Reading the surface of ribosomal protein L30, one variant at a time

An isoleucine sits on a loop near the start of bacterial 50S ribosomal protein L30, a greasy side chain on a surface rich in arginine. That surface is our target, and the binder is a helical miniprotein of 94 residues. Nothing here rests on a binding measurement: every structure and every outcome is predicted.

Target sequence: MLRIELFRSVIGQHPRNRKTVAALGLRKPHHVLEKEDTPSIRGMIHNVAHMLIVTDLTSGEVIVDARKIKRRTLTRDHKPPETH

Starting binder: SLLYRRAERLFDFMSVLPKIDKEKLKKASLDEFVELVRNQMIKSGYSENYINEAISVFYDSVKKFPELLEELKDTDLEGQDDYIQDLAFNVVSQ

The isoleucine is the target's Ile11, and the starting binder surrounds it with Phe65, Glu67, Leu68, Glu71 and Leu87. The binder's sixth helix runs past target Arg8 and the stretch from Arg71 to Leu74, while its first helix meets Leu74, Arg76 and His78. Each variant carries mutations in the binder and is compared with the template, the best design so far.

In the N49D variant, the binder's predicted hold on the target is about the same. Position 49, on the fourth helix, makes no steady contact as either asparagine or aspartate, so the new charge has no lasting partner. The starting design remains the template.

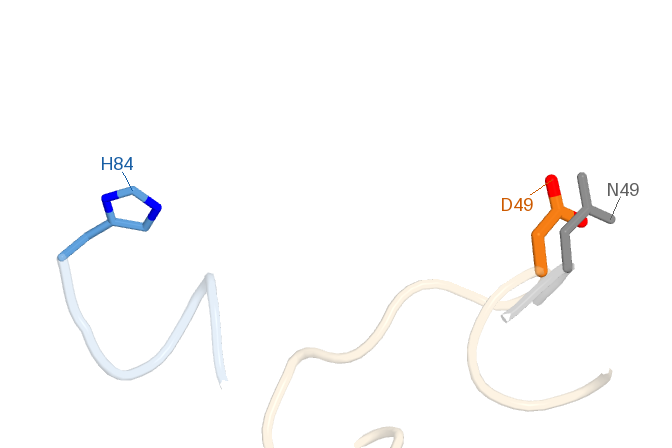
N49D near target His84, with the old side chain in gray, the new one in orange and target residues in blue. Throughout, dashed lines are the polar contacts of just the one model drawn; the discussion ignores those that don't recur across predictions.

Next is D12H+E71L+Y83E, and the predicted verdict is a badly impaired binder. No reliable complex emerges. In the template, Asp12 forms a salt bridge with target Arg76, Glu71 hydrogen-bonds to target Ser9, and Tyr83 rests against target Arg8, Ser9 and Pro29. With all three changed together, the blame cannot be assigned.

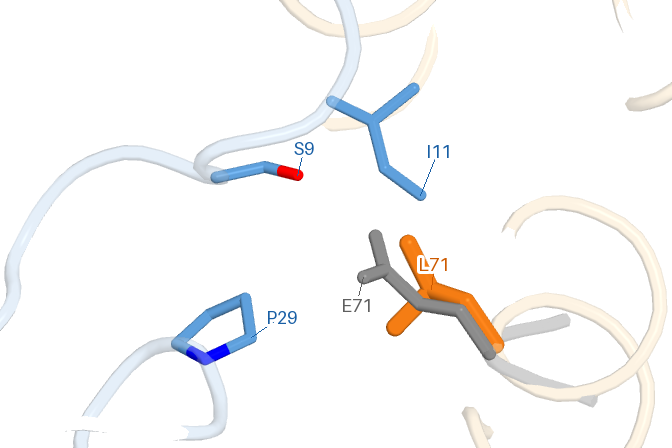
E71L with target Ser9, Ile11 and Pro29.

The E8Q+E48M+N90E variant is expected to bind the target about as well as the template. Binder Gln8 gives up the salt bridge to target Arg76 and instead hydrogen-bonds to the backbone of Thr75, while position 48 stays out of contact. Binder Glu90 gains a salt bridge to target Arg8, but Asp82 loses its own. Gains and losses may simply cancel, and the template stays.

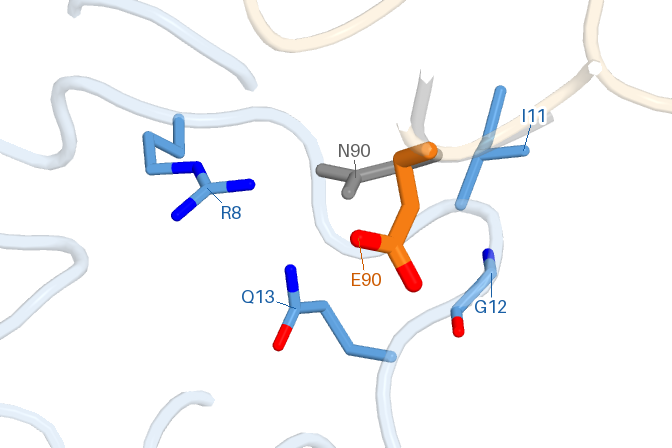
N90E with target Arg8, Gly12 and Gln13.

The sequence containing L87F+F89E+N90D is predicted to bind far more loosely, and the model cannot place it with confidence. On the binder's sixth helix, Leu87 normally touches target Ile11, Phe89 lies along Arg72, Thr73 and Leu74, and Asn90 meets Gly12. Crowding the isoleucine or putting a charge beside the leucine could each be costly, but neither is tested alone.

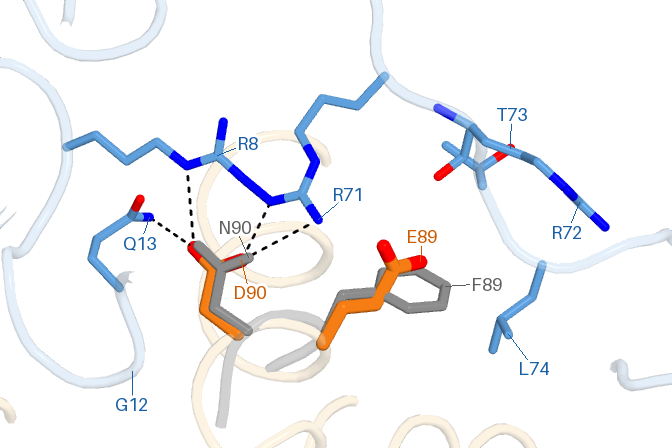
N90D and F89E with target Arg8, Gly12 and Arg71 through Leu74.

With E8I+F65K+V91F, the modelled hold is much weaker, and the docking becomes uncertain. The binder loses the glutamate that pairs with target Arg76, swaps the ring covering Ile11 and Gly12 for a lysine, and adds bulk where its Val91 only grazes Ile11. Since the variant containing E8Q holds up without that salt bridge, the changes around the isoleucine look the likelier cause.

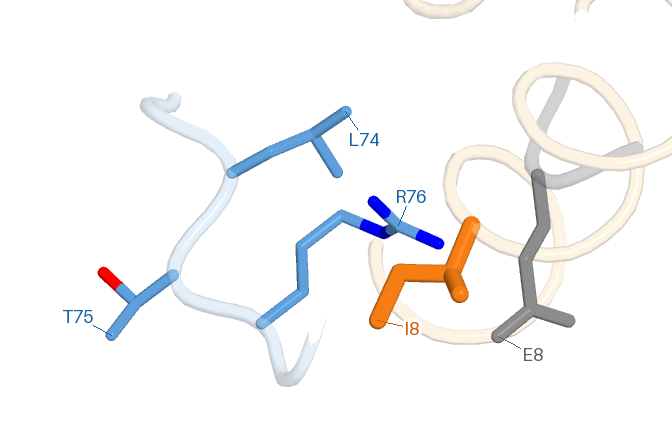
E8I with target Leu74, Thr75 and Arg76.

For Q85E, the predicted verdict is an improved binder. Gln85, on the sixth helix, lies against target Thr73 and Leu74 and hydrogen-bonds to the Leu74 backbone. Glutamate, nearly the same shape, keeps all of this and adds a salt bridge to target Arg71, which probably explains the gain. Binder Asp82 also picks up a backbone hydrogen bond with that arginine. This variant becomes the template.

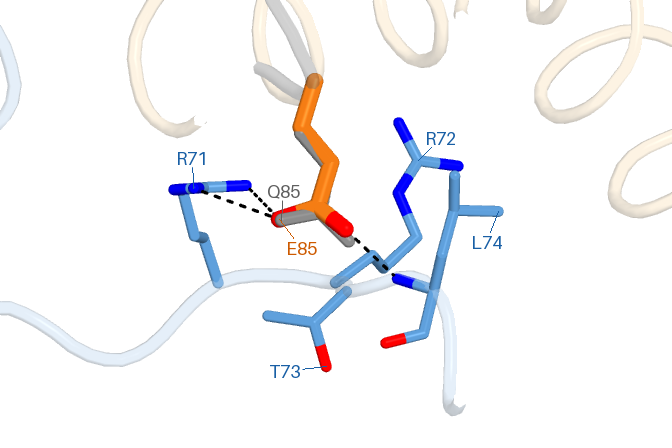
Q85E with target Arg71 through Leu74.

The D74E+Y83L+N90D variant is predicted to bind the target far better. Binder Asp74 has no steady partner, whereas the longer glutamate reaches target Lys28. Leu83 keeps the tyrosine's contact with target Pro29 but lets go of Arg8 and Ser9. Asp90 still touches target Gly12 and now forms salt bridges with Arg8 and Arg72, plus a hydrogen bond to Gln13.

Nearby, binder Asp76 and Gln80 engage target His30, while Asp82 releases Arg8. Matching acids to this basic surface seems to pay, although no single mutation can claim the credit. All three enter the template, which also suggests that N90D alone did not sink L87F+F89E+N90D.

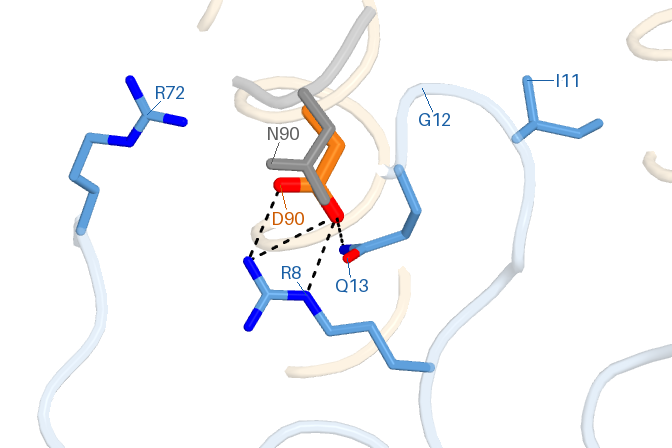
N90D with target Arg8, Gly12, Gln13 and Arg72.

The sequence containing D86N is expected to bind more loosely. In the current template, Asp86 sits against target Arg8 and Arg71 and forms a salt bridge with the latter. Asparagine keeps only the Arg8 contact, and the bridge from binder Asp90 to target Arg72 disappears too. The two side chains are almost the same size, so charge is probably what matters. Asp86 stays.

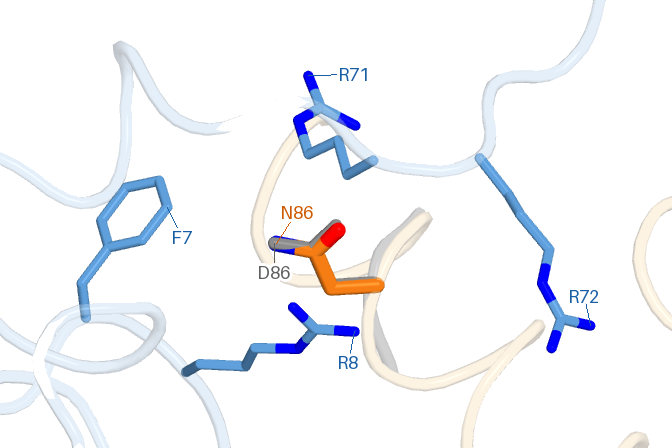
D86N with target Arg8, Arg71 and Arg72.

In the F65L variant, the predicted hold is much weaker, with no dependable binding geometry. Phe65 reaches from a binder loop to cover target Ile11 and Gly12. Leucine is also hydrophobic, so greasiness alone seems insufficient. A broad, flat ring may be needed to lie against the backbone that glycine leaves exposed.

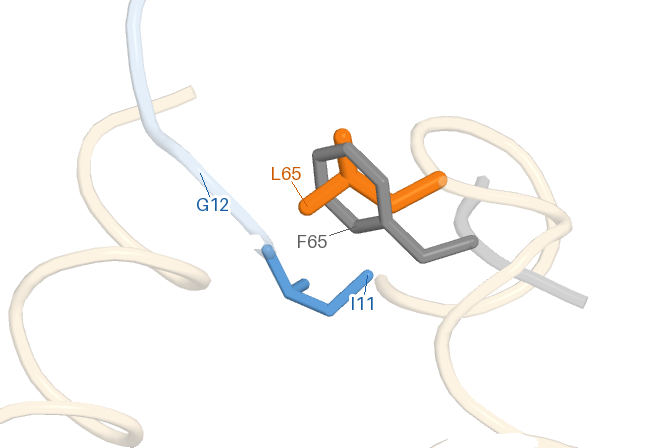
F65L with target Ile11 and Gly12.

Next comes D82M, whose predicted verdict is a better binder. Asp82, on the sixth helix, touches target Phe7 and forms a salt bridge with Arg71. Methionine gives up the bridge and lies against target Phe7 and Arg67, while binder Glu85 regains contact with target Leu74. A flexible, nonpolar chain plausibly suits the aromatic ring, and binder Asp86 is still there to pair with Arg71. Met82 joins the template.

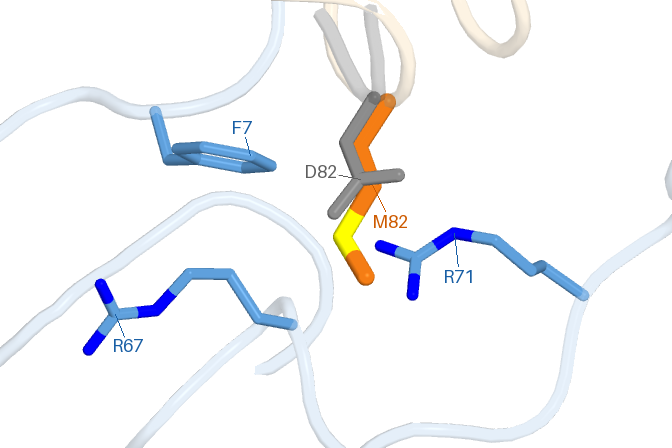
D82M with target Phe7, Arg67 and Arg71.

The E8R+E71V+D90P variant is modelled as binding far worse, without a trustworthy pose. It puts a positive charge opposite target Arg76, removes the group that hydrogen-bonds to target Ser9, and takes away the acid serving target Arg8 and Arg72. Proline may also disrupt the binder's sixth helix. Any of these could be responsible.

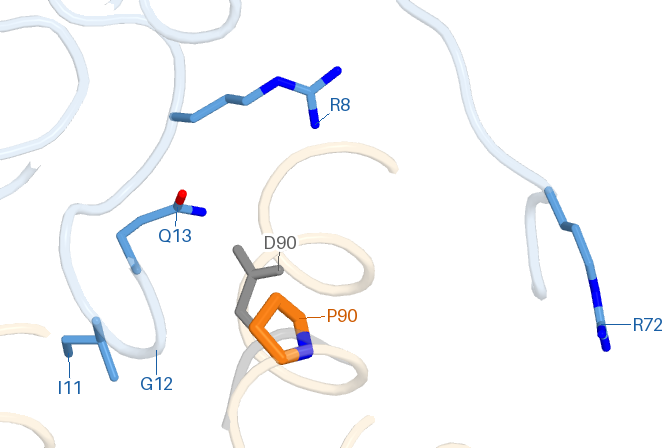
D90P with target Arg8, Gly12, Gln13 and Arg72.

The sequence containing L68E is predicted to bind far more loosely and finds no convincing position on the target. Leu68, on the fifth helix, presses against target Ile11. A glutamate here would probably bury a charge against hydrocarbon, so even a basic target does not welcome acids everywhere.

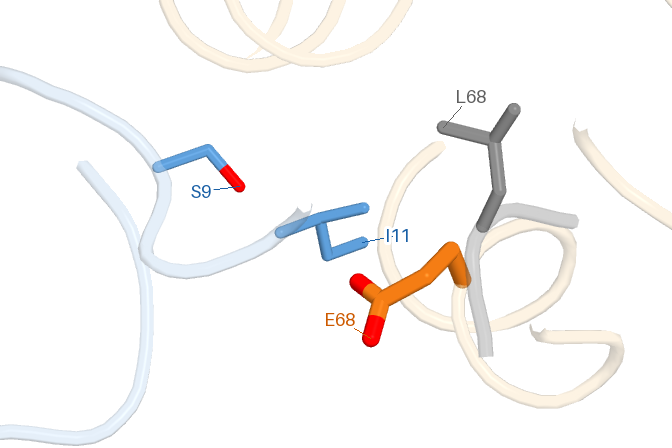
L68E laid onto the template's pose, with target Ser9 and Ile11.

With S44I+M82L+D86N, the computed hold is much weaker, and the arrangement of the two proteins is unresolved. In the template, Ser44 only brushes target Pro80, Met82 meets target Phe7 and Arg67, and Asp86 pairs with target Arg71. D86N is already unfavorable alone, but the larger drop here suggests that the other mutations, or the altered template, add to the cost.

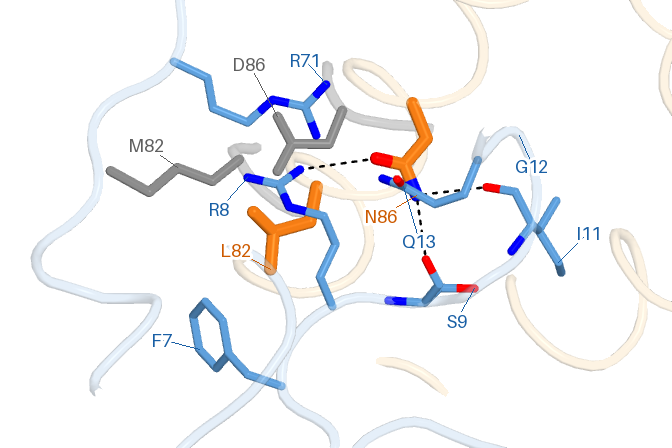
D86N and M82L with target Phe7, Arg8 and Arg71.

For L68F+F89L+V91I, the predicted verdict is a strongly impaired binder. This one still docks: binder Phe68 and Ile91 both touch target Ile11, and Leu89 keeps target Arg72 and Leu74 but loses Thr73. Farther away, the binder's Glu8 loses its bridge to target Arg76, its Phe11 leaves His78, and its Tyr50 leaves Pro81. Reshaping the hydrophobic contacts may shift the whole binder, though the individual effects cannot be separated.

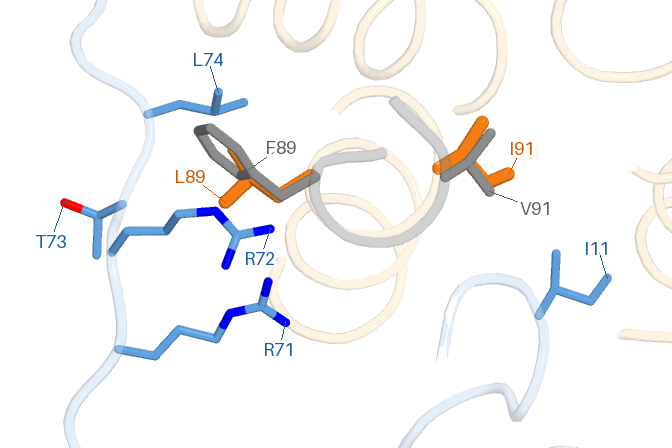
F89L and V91I with target Ile11 and Arg71 through Leu74.

The E71A variant is expected to bind the target far worse, and no clear pose is found. Glu71, on the fifth helix, hydrogen-bonds to target Ser9 while its stem lies against Ile11 and Pro29. Alanine is too short for that job. The combinations with leucine or valine here also fare badly, consistent with a need for the polar tip as well as the stem.

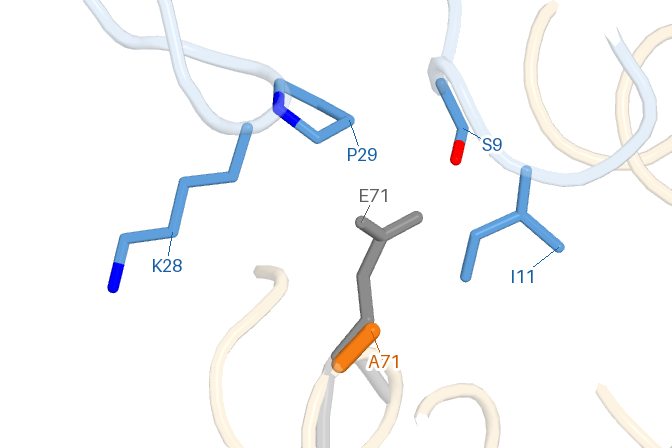
E71A laid onto the template's pose, with target Ser9, Ile11 and Pro29.

The sequence containing D12N is predicted to bind about as tightly as the template. Asp12, on the first helix, loses its salt bridge to target Arg76 on becoming asparagine, and binder Glu8 lets go of that arginine too. These bridges apparently contribute little, perhaps because water competes well for them. The template is kept.

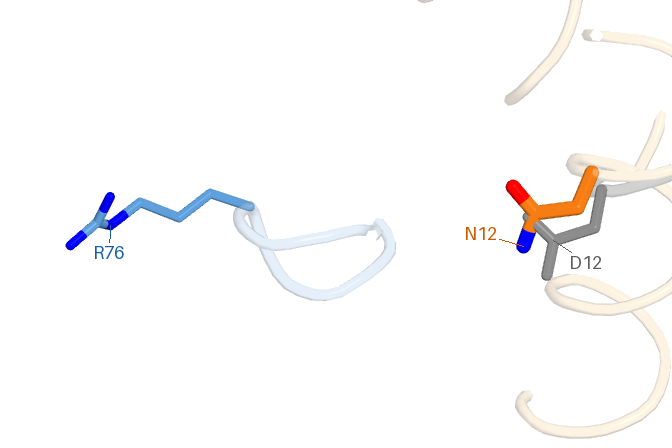
D12N with target Arg76.

The best design overall is therefore D74E+D82M+Y83L+Q85E+N90D. It is predicted to bind far better than the starting design, and its interface is modelled with confidence.

Final binder: SLLYRRAERLFDFMSVLPKIDKEKLKKASLDEFVELVRNQMIKSGYSENYINEAISVFYDSVKKFPELLEELKETDLEGQDMLIEDLAFDVVSQ

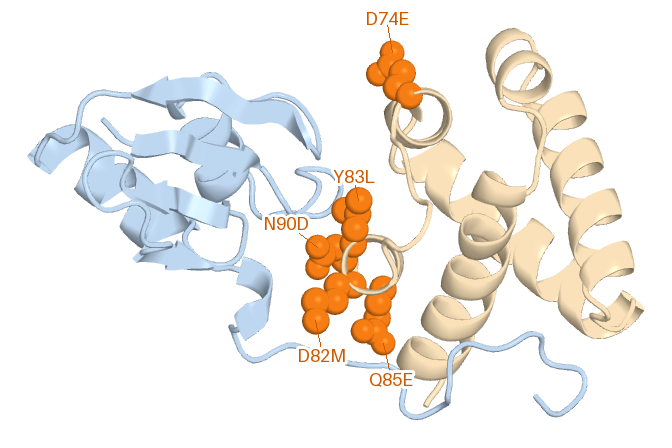
The final complex, with the target in pale blue, the binder in pale orange and side chains that differ from the start as orange spheres.

What does this target want? The predictions favor a closely fitted cover over its Ile11 and Gly12, with an aromatic ring at binder position 65, leucine at 68, and glutamate at 71 reaching target Ser9. Binder Leu87 and Phe89 also look worth keeping, though they are changed only in combinations.

Along the sixth helix, the predictions favor acids at binder positions 85 and 86, beside target Arg71, and methionine at 82, against target Phe7. Glu74, Leu83 and Asp90 are favored as a set, facing target Lys28, Pro29, and Arg8 and Arg72 respectively. The salt bridges to target Arg76 appear dispensable, and charge at binder position 49 makes little difference. The changes to avoid are shrinking binder Phe65 or Glu71, neutralizing Asp86, and putting an acid in place of Leu68, against the isoleucine.